Engineer: The target is an alpha-glucanase from leotiomyceta, possibly a single domain of it: MRLLFRFAVSAALIAQAQAKAVFAHLMVGNTENYTSSDWADDMLKAKKAHIDAFALNTAYGEAVNEGALVAAFSAASAVGLQLFFSFDYAGRGPWPQDTVIEYITKYASSGTYFHHNGKPFVSTFEGPDNANDWISIKAQTGCFFMPDWSSLGAKKAMTAGGGVADGLFSWAAWPWGYWDMWTYSDASYRDYLGGKPYMMPISPWFYQRSRQSNANNAKSN

The starting minibinder is: MRVRKVTIEEKDGDIYIKLTFKKGESDEFLENLRKLGNEIVEVERDEKGRIKSVTFKPPDEFIMIFI

Here is the predicted structure of the unmutated complex.
């Protein structure tokens, strides 16, 4: 017996079912050798795959950052892809608060910076020790803040910085310690979120089970 | 990771994600998807009854794909 396709049910809700956003993670530190054509090629592939924005993982103080970000936002404008920052607090240490504000302020006015409900969308990789910084960062930038504070777990992440997170992302679904994203339960995250949004991770190109790969959420080499 | 390919399909404002696996997955994978609040739309199985692909609708407003 053939299962009925459910797409027809969704047609009656088109105006109410706002398009969910799908992002692709991109490590800015890995783009040292990118030409403008490389940026454009990646962004065209993302558009074909219906990716709404690149999440630009950006580590503090890397020499590549300035040139790469200028090139990325220029290519995004030309191709029509959106971008947002995912500030990496683990790679090169914590971001200074004022530098985060400067980066968001500089790029969020771009027509290619991804917004949610009119707010510049921002995420992190780790950085829970800096949770209090985000009280002022949000006040000064108006950003929509969805950190990955996987090291805290959902309960502590929702109270950090006096509850500053607008929602949570979890890197724990990345196969740290031999987990597949899909075999890990994130139900506890949704319980603690209390109706705030969750960003669900998927790792489709990565088939790996290794205890030696325990560096995904740490700075080990 | 066991996933060979991700296909993202947008229809009527909803996102539908199809995962195609390098090897067939067990039914436990579907059980885990449901635990996470995903709505299973379609499942394709190989000759051994393993899951060759699954199409589902995530409950979440945002999805992050690691490529």
């Amino acid at each position: 017996m053939r299962l009925l396709f459910r797409f027809a049910v969704s047609a009656a809700l088109i105006a109410q079912a706002q398009a969910k956003a799908v992002f692709a993670h991109l490590m800015v530190g890995n783009t040292e050798n990118y030409t403008s054509s490389d940026w454009a090629d990646d962004m065209l592939k993302a558009k074909k795959a219906h990716i709404d924005a690149f999440a630009l993982n950006t580590a503090y103080g890397e020499a590549v950052n300035e040139g790469a970000l200028v090139a990325a936002f220029s290519a995004a404008s030309a191709v029509g892809l959106q971008l947002f920052f995912s500030f990496d607090y683990a790679g090169r240490g914590p971001w200074p608060q004022d530098t985060v504000i400067e980066y968001i302020t500089k790029y969020a006015s771009s027509g290619t910076y991804f917004h949610h409900n009119g707010k510049p969308f921002v995420s992190t990789f780790e950085g829970p020790d800096n949770a209090n910084d985000w009280i002022s960062i949000k006040a000064q930038t108006g950003c929509f803040f969805m950190p990955d504070w996987s090291s805290l777990g959902a309960k502590k992440a929702m109270t950090a910085g006096g509850g500053v997170a607008d929602g949570l992302f979890s890197w724990a679904a990345w196969p740290w310690g031999y987990w597949d994203m899909w075999t890990y339960s994130d139900a506890s995250y949704r319980d603690y979120l209390g109706g705030k949004p969750y960003m669900m991770p998927i790792s489709p190109w990565f088939y790996q089970r290794s205890r030696q790969s325990n560096a995904n959420n740490a700075k080990s080499n | 990771m066991r996933v060979r390919k991700v296909t993202i399909e947008e229809k009527d404002g909803d996102i539908y994600i199809k995962l195609t696996f390098k090897k067939g997955e067990s039914d436990e994978f579907l059980e885990n998807l449901r635990k996470l609040g995903n709505e299973i739309v379609e499942v394709e199985r190989d000759e051994k009854g393993r899951i060759k692909s699954v199409t589902f609708k995530p409950p979440d407003e945002f999805i992050m794909i690691f490529i």

Analyst: Every structure and binding effect discussed here is a prediction, and none has been measured.

Engineer: If the starting binder, our parent sequence, acquires F56L/I63L, which way does binding move?

Analyst: Probably nowhere; predicted binding stays about flat. In a shifted pose, binder L63 keeps isoleucine's backbone hydrogen bonds to target A21 and F23, still lies against V22 and I202, and adds M200. Position 56 trades a marginal contact with target M200 for one with W174. Both swaps preserve hydrophobic character, which may explain the tolerance. The parent stays.

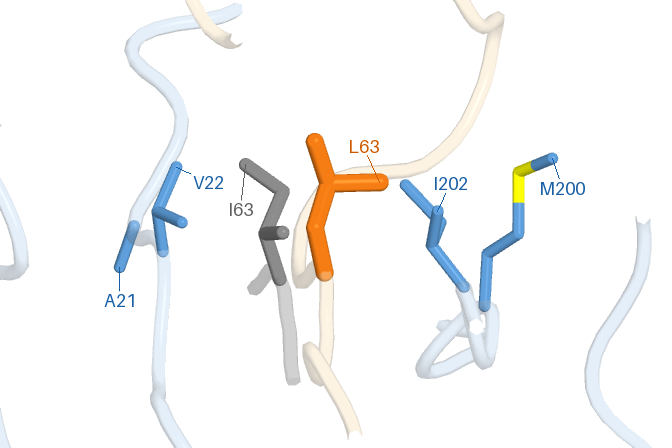
I63L beside target A21, V22, M200 and I202, with the old side chain gray, the new one orange and target residues blue. These views use one predicted model apiece and draw its polar contacts as dashes; the text counts only contacts that most of the models share.

Engineer: Give me a call on R2Y/I63L: keep, cut or indifferent?

Analyst: Indifferent; modelled binding is about level, so the parent stands. The pose moves, and binder L63 holds its backbone bonds but loses target I202. Tyrosine in the N-terminal loop gives up arginine's salt bridge to target D180 and finds no lasting partner, suggesting that this bridge is dispensable.

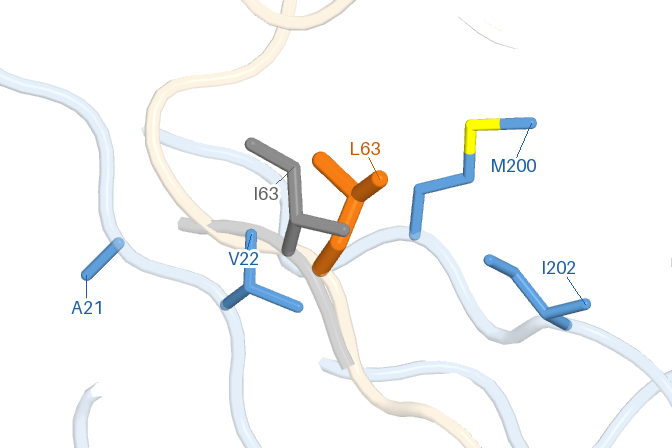
I63L with target A21, V22, M200 and I202.

Engineer: Does I15E/D60Y/I63G bring stronger binding?

Analyst: No, predicted binding weakens sharply, and the mutant cannot be placed reliably. In the parent, binder I15 rests against target K20 and V22, D60 forms a salt bridge with R190, and I63 sits between V22 and I202. Glycine removes that last side chain and makes a strand more flexible, a plausible cost, but the three mutations cannot be separated.

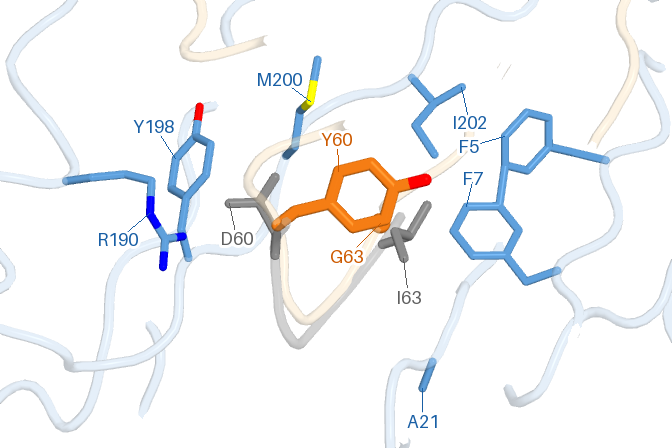
I63G and D60Y with target residues including A21, R190, Y198, M200 and I202.

Engineer: Is I17V/I67F predicted to improve on the parent sequence?

Analyst: No, it is roughly equal and is not adopted. The shorter valine in the binder's second strand nearly loses target I202. At the C-terminus, I67 only grazed target H25, while phenylalanine reaches A24, N214, A215, N217 and A218. Either the effects cancel or neither matters much.

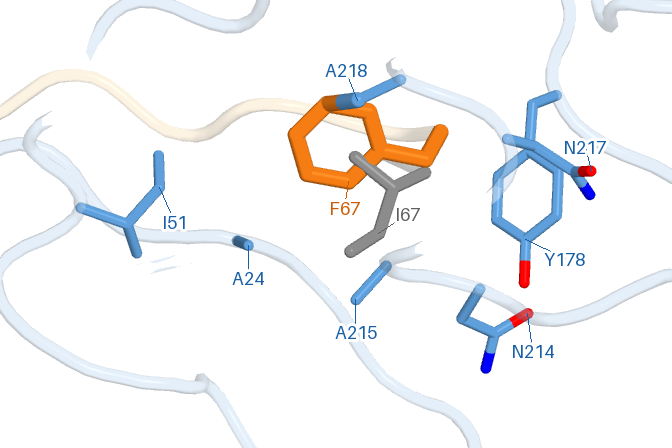
I67F with target residues including A24, N214, A215, N217 and A218.

Engineer: Would R2V/E61D be a gain or a loss?

Analyst: A predicted loss. Binder E61, just before the final strand, pairs its backbone with target A21. Aspartate loses that bond, which passes to F62 as the pose slips, and binder D60 switches its salt bridge from target R190 to K20. V2 drops the D180 bridge, but so did the neutral R2Y mutant, so I suspect the disturbance around position 61.

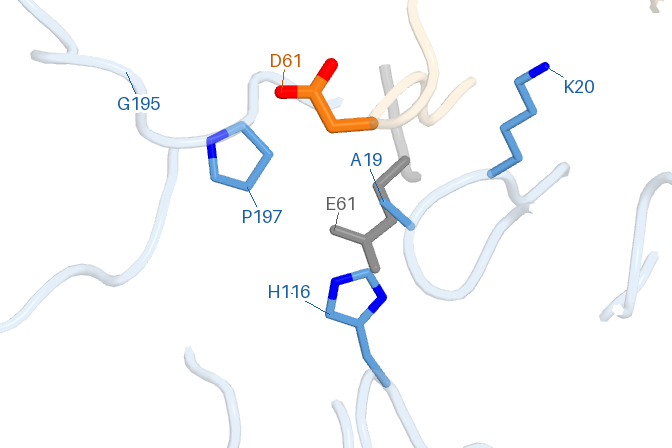
E61D with target A19, K20, H116, G195 and P197.

Engineer: Suppose the parent takes on F56M/F62V. Where does binding go?

Analyst: Downward, most likely, and no dependable complex emerges. Binder F62, on the final strand, fills a largely hydrophobic pocket of target F23, H116, F121, F144, M146, P197 and M199. Valine is probably too small to fill it. F56 only brushes target M200, making it the weaker suspect, though neither mutation appears alone.

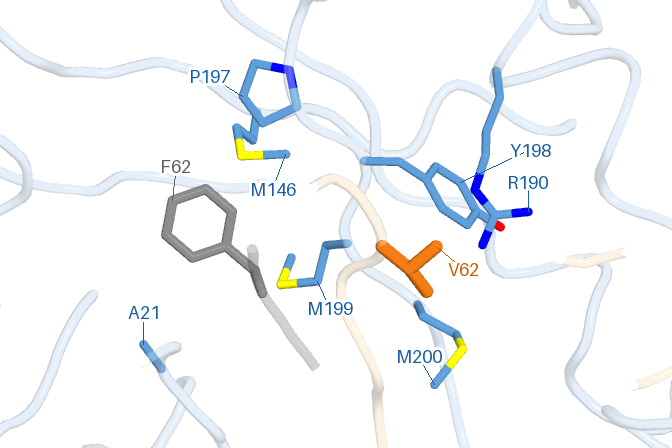
F62V laid onto the parent's pose, with target residues including M146, P197, M199 and M200.

Engineer: Keep, cut or indifferent on I17T/L33F/I63G/I67A?

Analyst: Cut; predicted binding is far worse, with no trustworthy placement. In the parent, binder I17 meets target I202, helix residue L33 meets W182, and I67 is peripheral. This is another steep drop involving glycine at 63, consistent with that strand needing a side chain against target V22 and I202, although the other mutations may contribute.

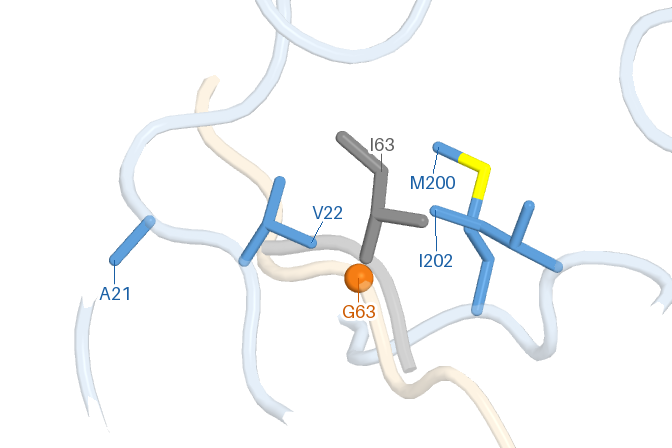
I63G with target A21, V22, M200 and I202.

Engineer: Does I8T/L36F/K57R/D60Y strengthen binding?

Analyst: No; computed binding about matches the parent, which we retain. On the binder's helix, F36 touches target A187 in place of leucine's D186 and R190. T8 remains marginal, and R57 puts a positive charge near target K20. Y60 gives up the R190 salt bridge but still lies against Y198 and M200, so D60Y alone probably does not explain the earlier I15E/D60Y/I63G result.

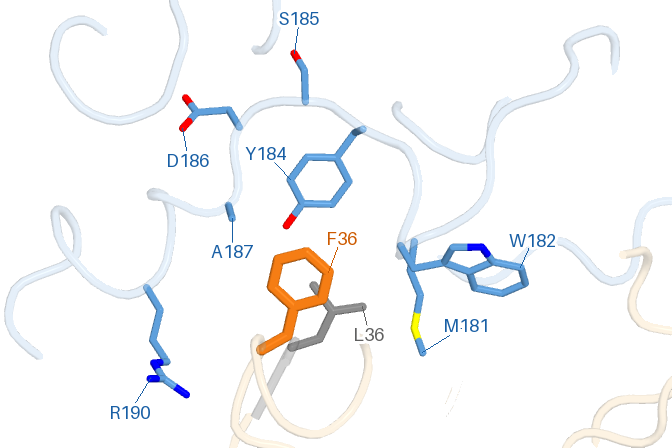
L36F with target residues including W182, D186, A187 and R190.

Engineer: Is V3I/E10R expected to be an improvement?

Analyst: Yes, a large one, and it becomes the parent sequence. Binder E10, on the first strand, had no stable partner. Arginine forms a salt bridge with target D52 and hydrogen bonds to the backbone of K20 and H50; its long, positive side chain suits an acid flanked by backbone carbonyls. The pose adjusts, bringing binder I8 against target H50. I3 simply keeps valine's contact with target P204, so E10R is the likelier cause, though it is not isolated.

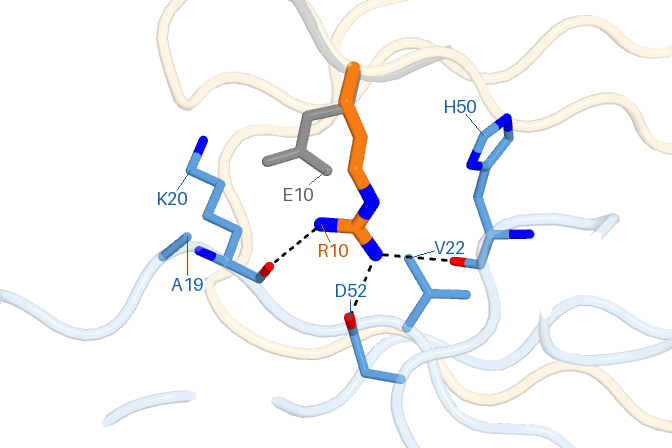
E10R with target A19, K20, V22, H50 and D52.

Engineer: Is F62K/I65K a gain or a loss against that new parent?

Analyst: A heavy predicted loss, with no credible bound arrangement. Binder F62 occupies the hydrophobic pocket, while I65 leans on target V22 and pairs its backbone with F23 and H25. Lysines would put charges into these greasy surroundings, and stripping water from them is probably too costly.

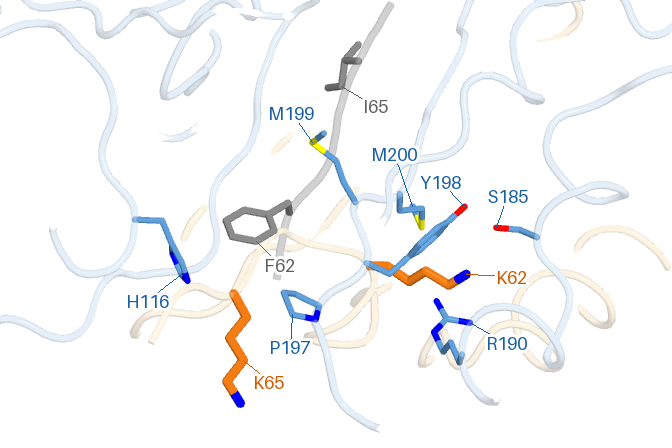
F62K and I65K laid onto the parent's pose, with target residues including H116, P197, M199 and M200.

Engineer: With R10Y/F62L, which direction does binding take?

Analyst: Downward, by the prediction. Binder Y10 hydrogen bonds to target D52 and the V22 backbone, but a neutral ring cannot form arginine's salt bridge. L62 stays in the pocket yet no longer reaches target F144 or P197. Either change could be responsible, and new contacts with target K20 apparently fail to compensate.

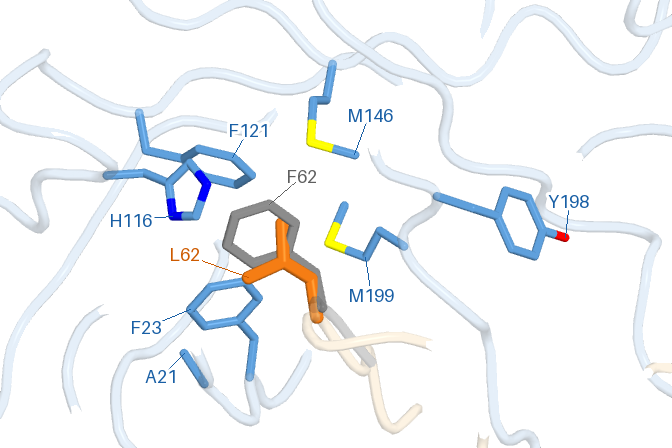
F62L with target residues including F23, H116, F121, M146 and M199.

Engineer: What is your call on I8G/G13I/I17M/I63V?

Analyst: Cut; modelled binding falls a long way. Binder G8 loses the side chain that met target V22 and H50, though it gains a backbone bond to A49. In the shifted pose, M17 moves from target I202 to V22, I13 only skims Q18, and V63 keeps isoleucine's partners. Adding glycine to a strand while removing it from a loop may strain the binder's hairpin, but the contacts do not settle it.

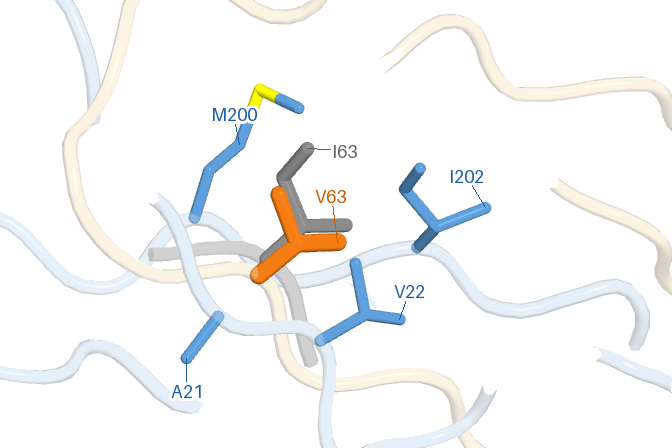
I63V with target A21, V22, M200 and I202.

Engineer: Does R2K/I15T/L36Y/F66L bind more strongly than the parent?

Analyst: Yes, stronger binding is predicted, and all four mutations carry forward. Binder Y36 adds contact with target A187 while keeping the backbone bond to R190, and K2 just reaches P204 and Y207. T15 retains target K20 but loses A21 and V22. L66 keeps target H25, W171, S203 and its backbone bond to I202, while losing F169 and P201. With contacts both lost and gained, the source of the improvement is unclear.

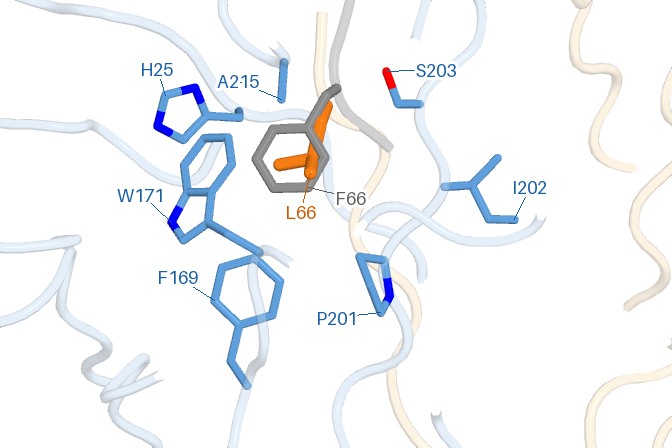
F66L with target residues including H25, F169, W171, P201, I202 and S203.

Engineer: Would I8V/P59K/I67G be predicted to improve on that?

Analyst: Yes, an improvement, and this is now the parent sequence. Binder V8 keeps target V22 and H50 but releases I51. K59 exchanges proline's contact with target R190 for a backbone hydrogen bond with K20, perhaps helped by a freer loop. G67 removes a side chain that was hardly engaged. Binder I3 also gains a backbone bond to target W205. No single mutation can take the credit.

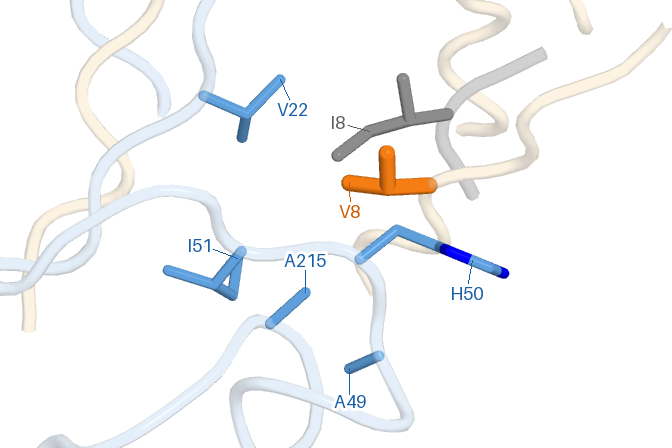
I8V with target V22, A49, H50, I51 and A215.

Engineer: Gain or loss for K2M/I3W/D12V/M64I?

Analyst: A loss in predicted binding. Binder M64, on the final strand, reaches target F23, H25, A55, F169 and M199. Branched isoleucine gains P201 but misses H25 and A55, so it may fit less well than flexible methionine. W3 touches target W205 but loses the backbone bond to it and the P204 contact, while M2 moves to F206. Position 12 stays unengaged. The cost could lie at either end of the binder.

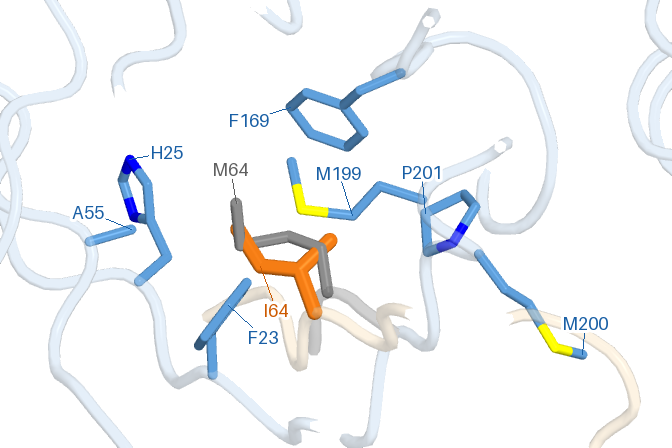
M64I with target F23, H25, A55, F169, M199, M200 and P201.

Engineer: If the parent acquires E9A/T15Y/I17E, how does binding move?

Analyst: Far downward, most likely. Binder A9 loses a faint contact with target H50, and Y15 adds V22. E17 puts a charge where isoleucine sat near hydrophobic target V22 and I202, and it hydrogen bonds to Y178 instead. The binder repositions, with K2 and I3 losing their hold on target P204 and W205. The charge is a plausible culprit, though not an isolated one.

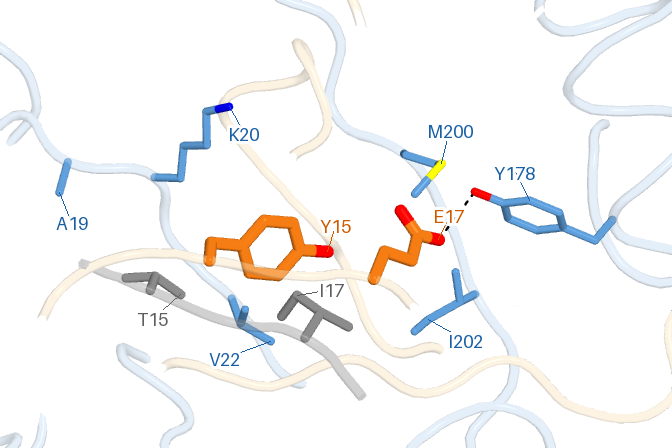
T15Y and I17E with target residues including K20, V22, Y178 and I202.

Engineer: Which design comes out best overall?

Analyst: The one combining V3I/E10R, R2K/I15T/L36Y/F66L and I8V/P59K/I67G. Its interface is confidently modelled, and its predicted binding is far better than at the start: MKIRKVTVERKDGDTYIKLTFKKGESDEFLENLRKYGNEIVEVERDEKGRIKSVTFKPKDEFIMILG

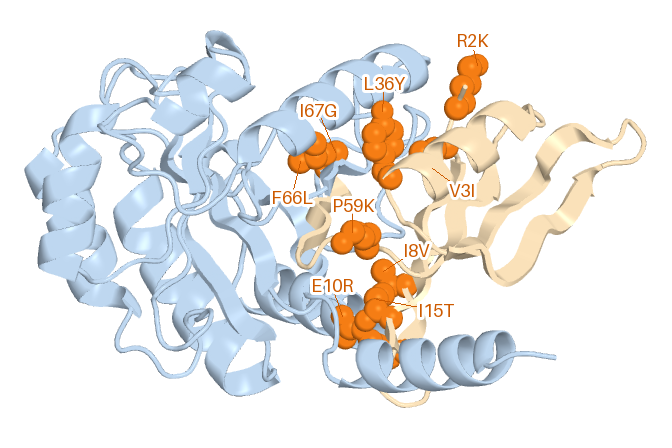
The whole final complex, with the target pale blue, the binder pale orange and side chains that differ from the start as orange spheres.

Engineer: What does this target want from a binder?

Analyst: The predictions favor a hydrophobic strand at binder positions 62 to 66, its backbone paired with target A21, F23 and H25 on one side and M200 and I202 on the other. They favor phenylalanine in the pocket at 62, isoleucine or leucine at 63, methionine at 64, isoleucine at 65 and leucine or phenylalanine at 66, with glutamate at 61 leading in.

Around that strand, the best design has arginine at 10 for target D52, small hydrophobic side chains at 3 and 8 for P204 and V22, and tyrosine at 36 against the helix bearing A187 and R190. Positions 2 and 67 appear forgiving.

The predictions argue against smaller side chains at 62, charges at 17, 62 or 65, and glycine at 8 or 63. Since every mutant combines mutations, each of these preferences remains an inference.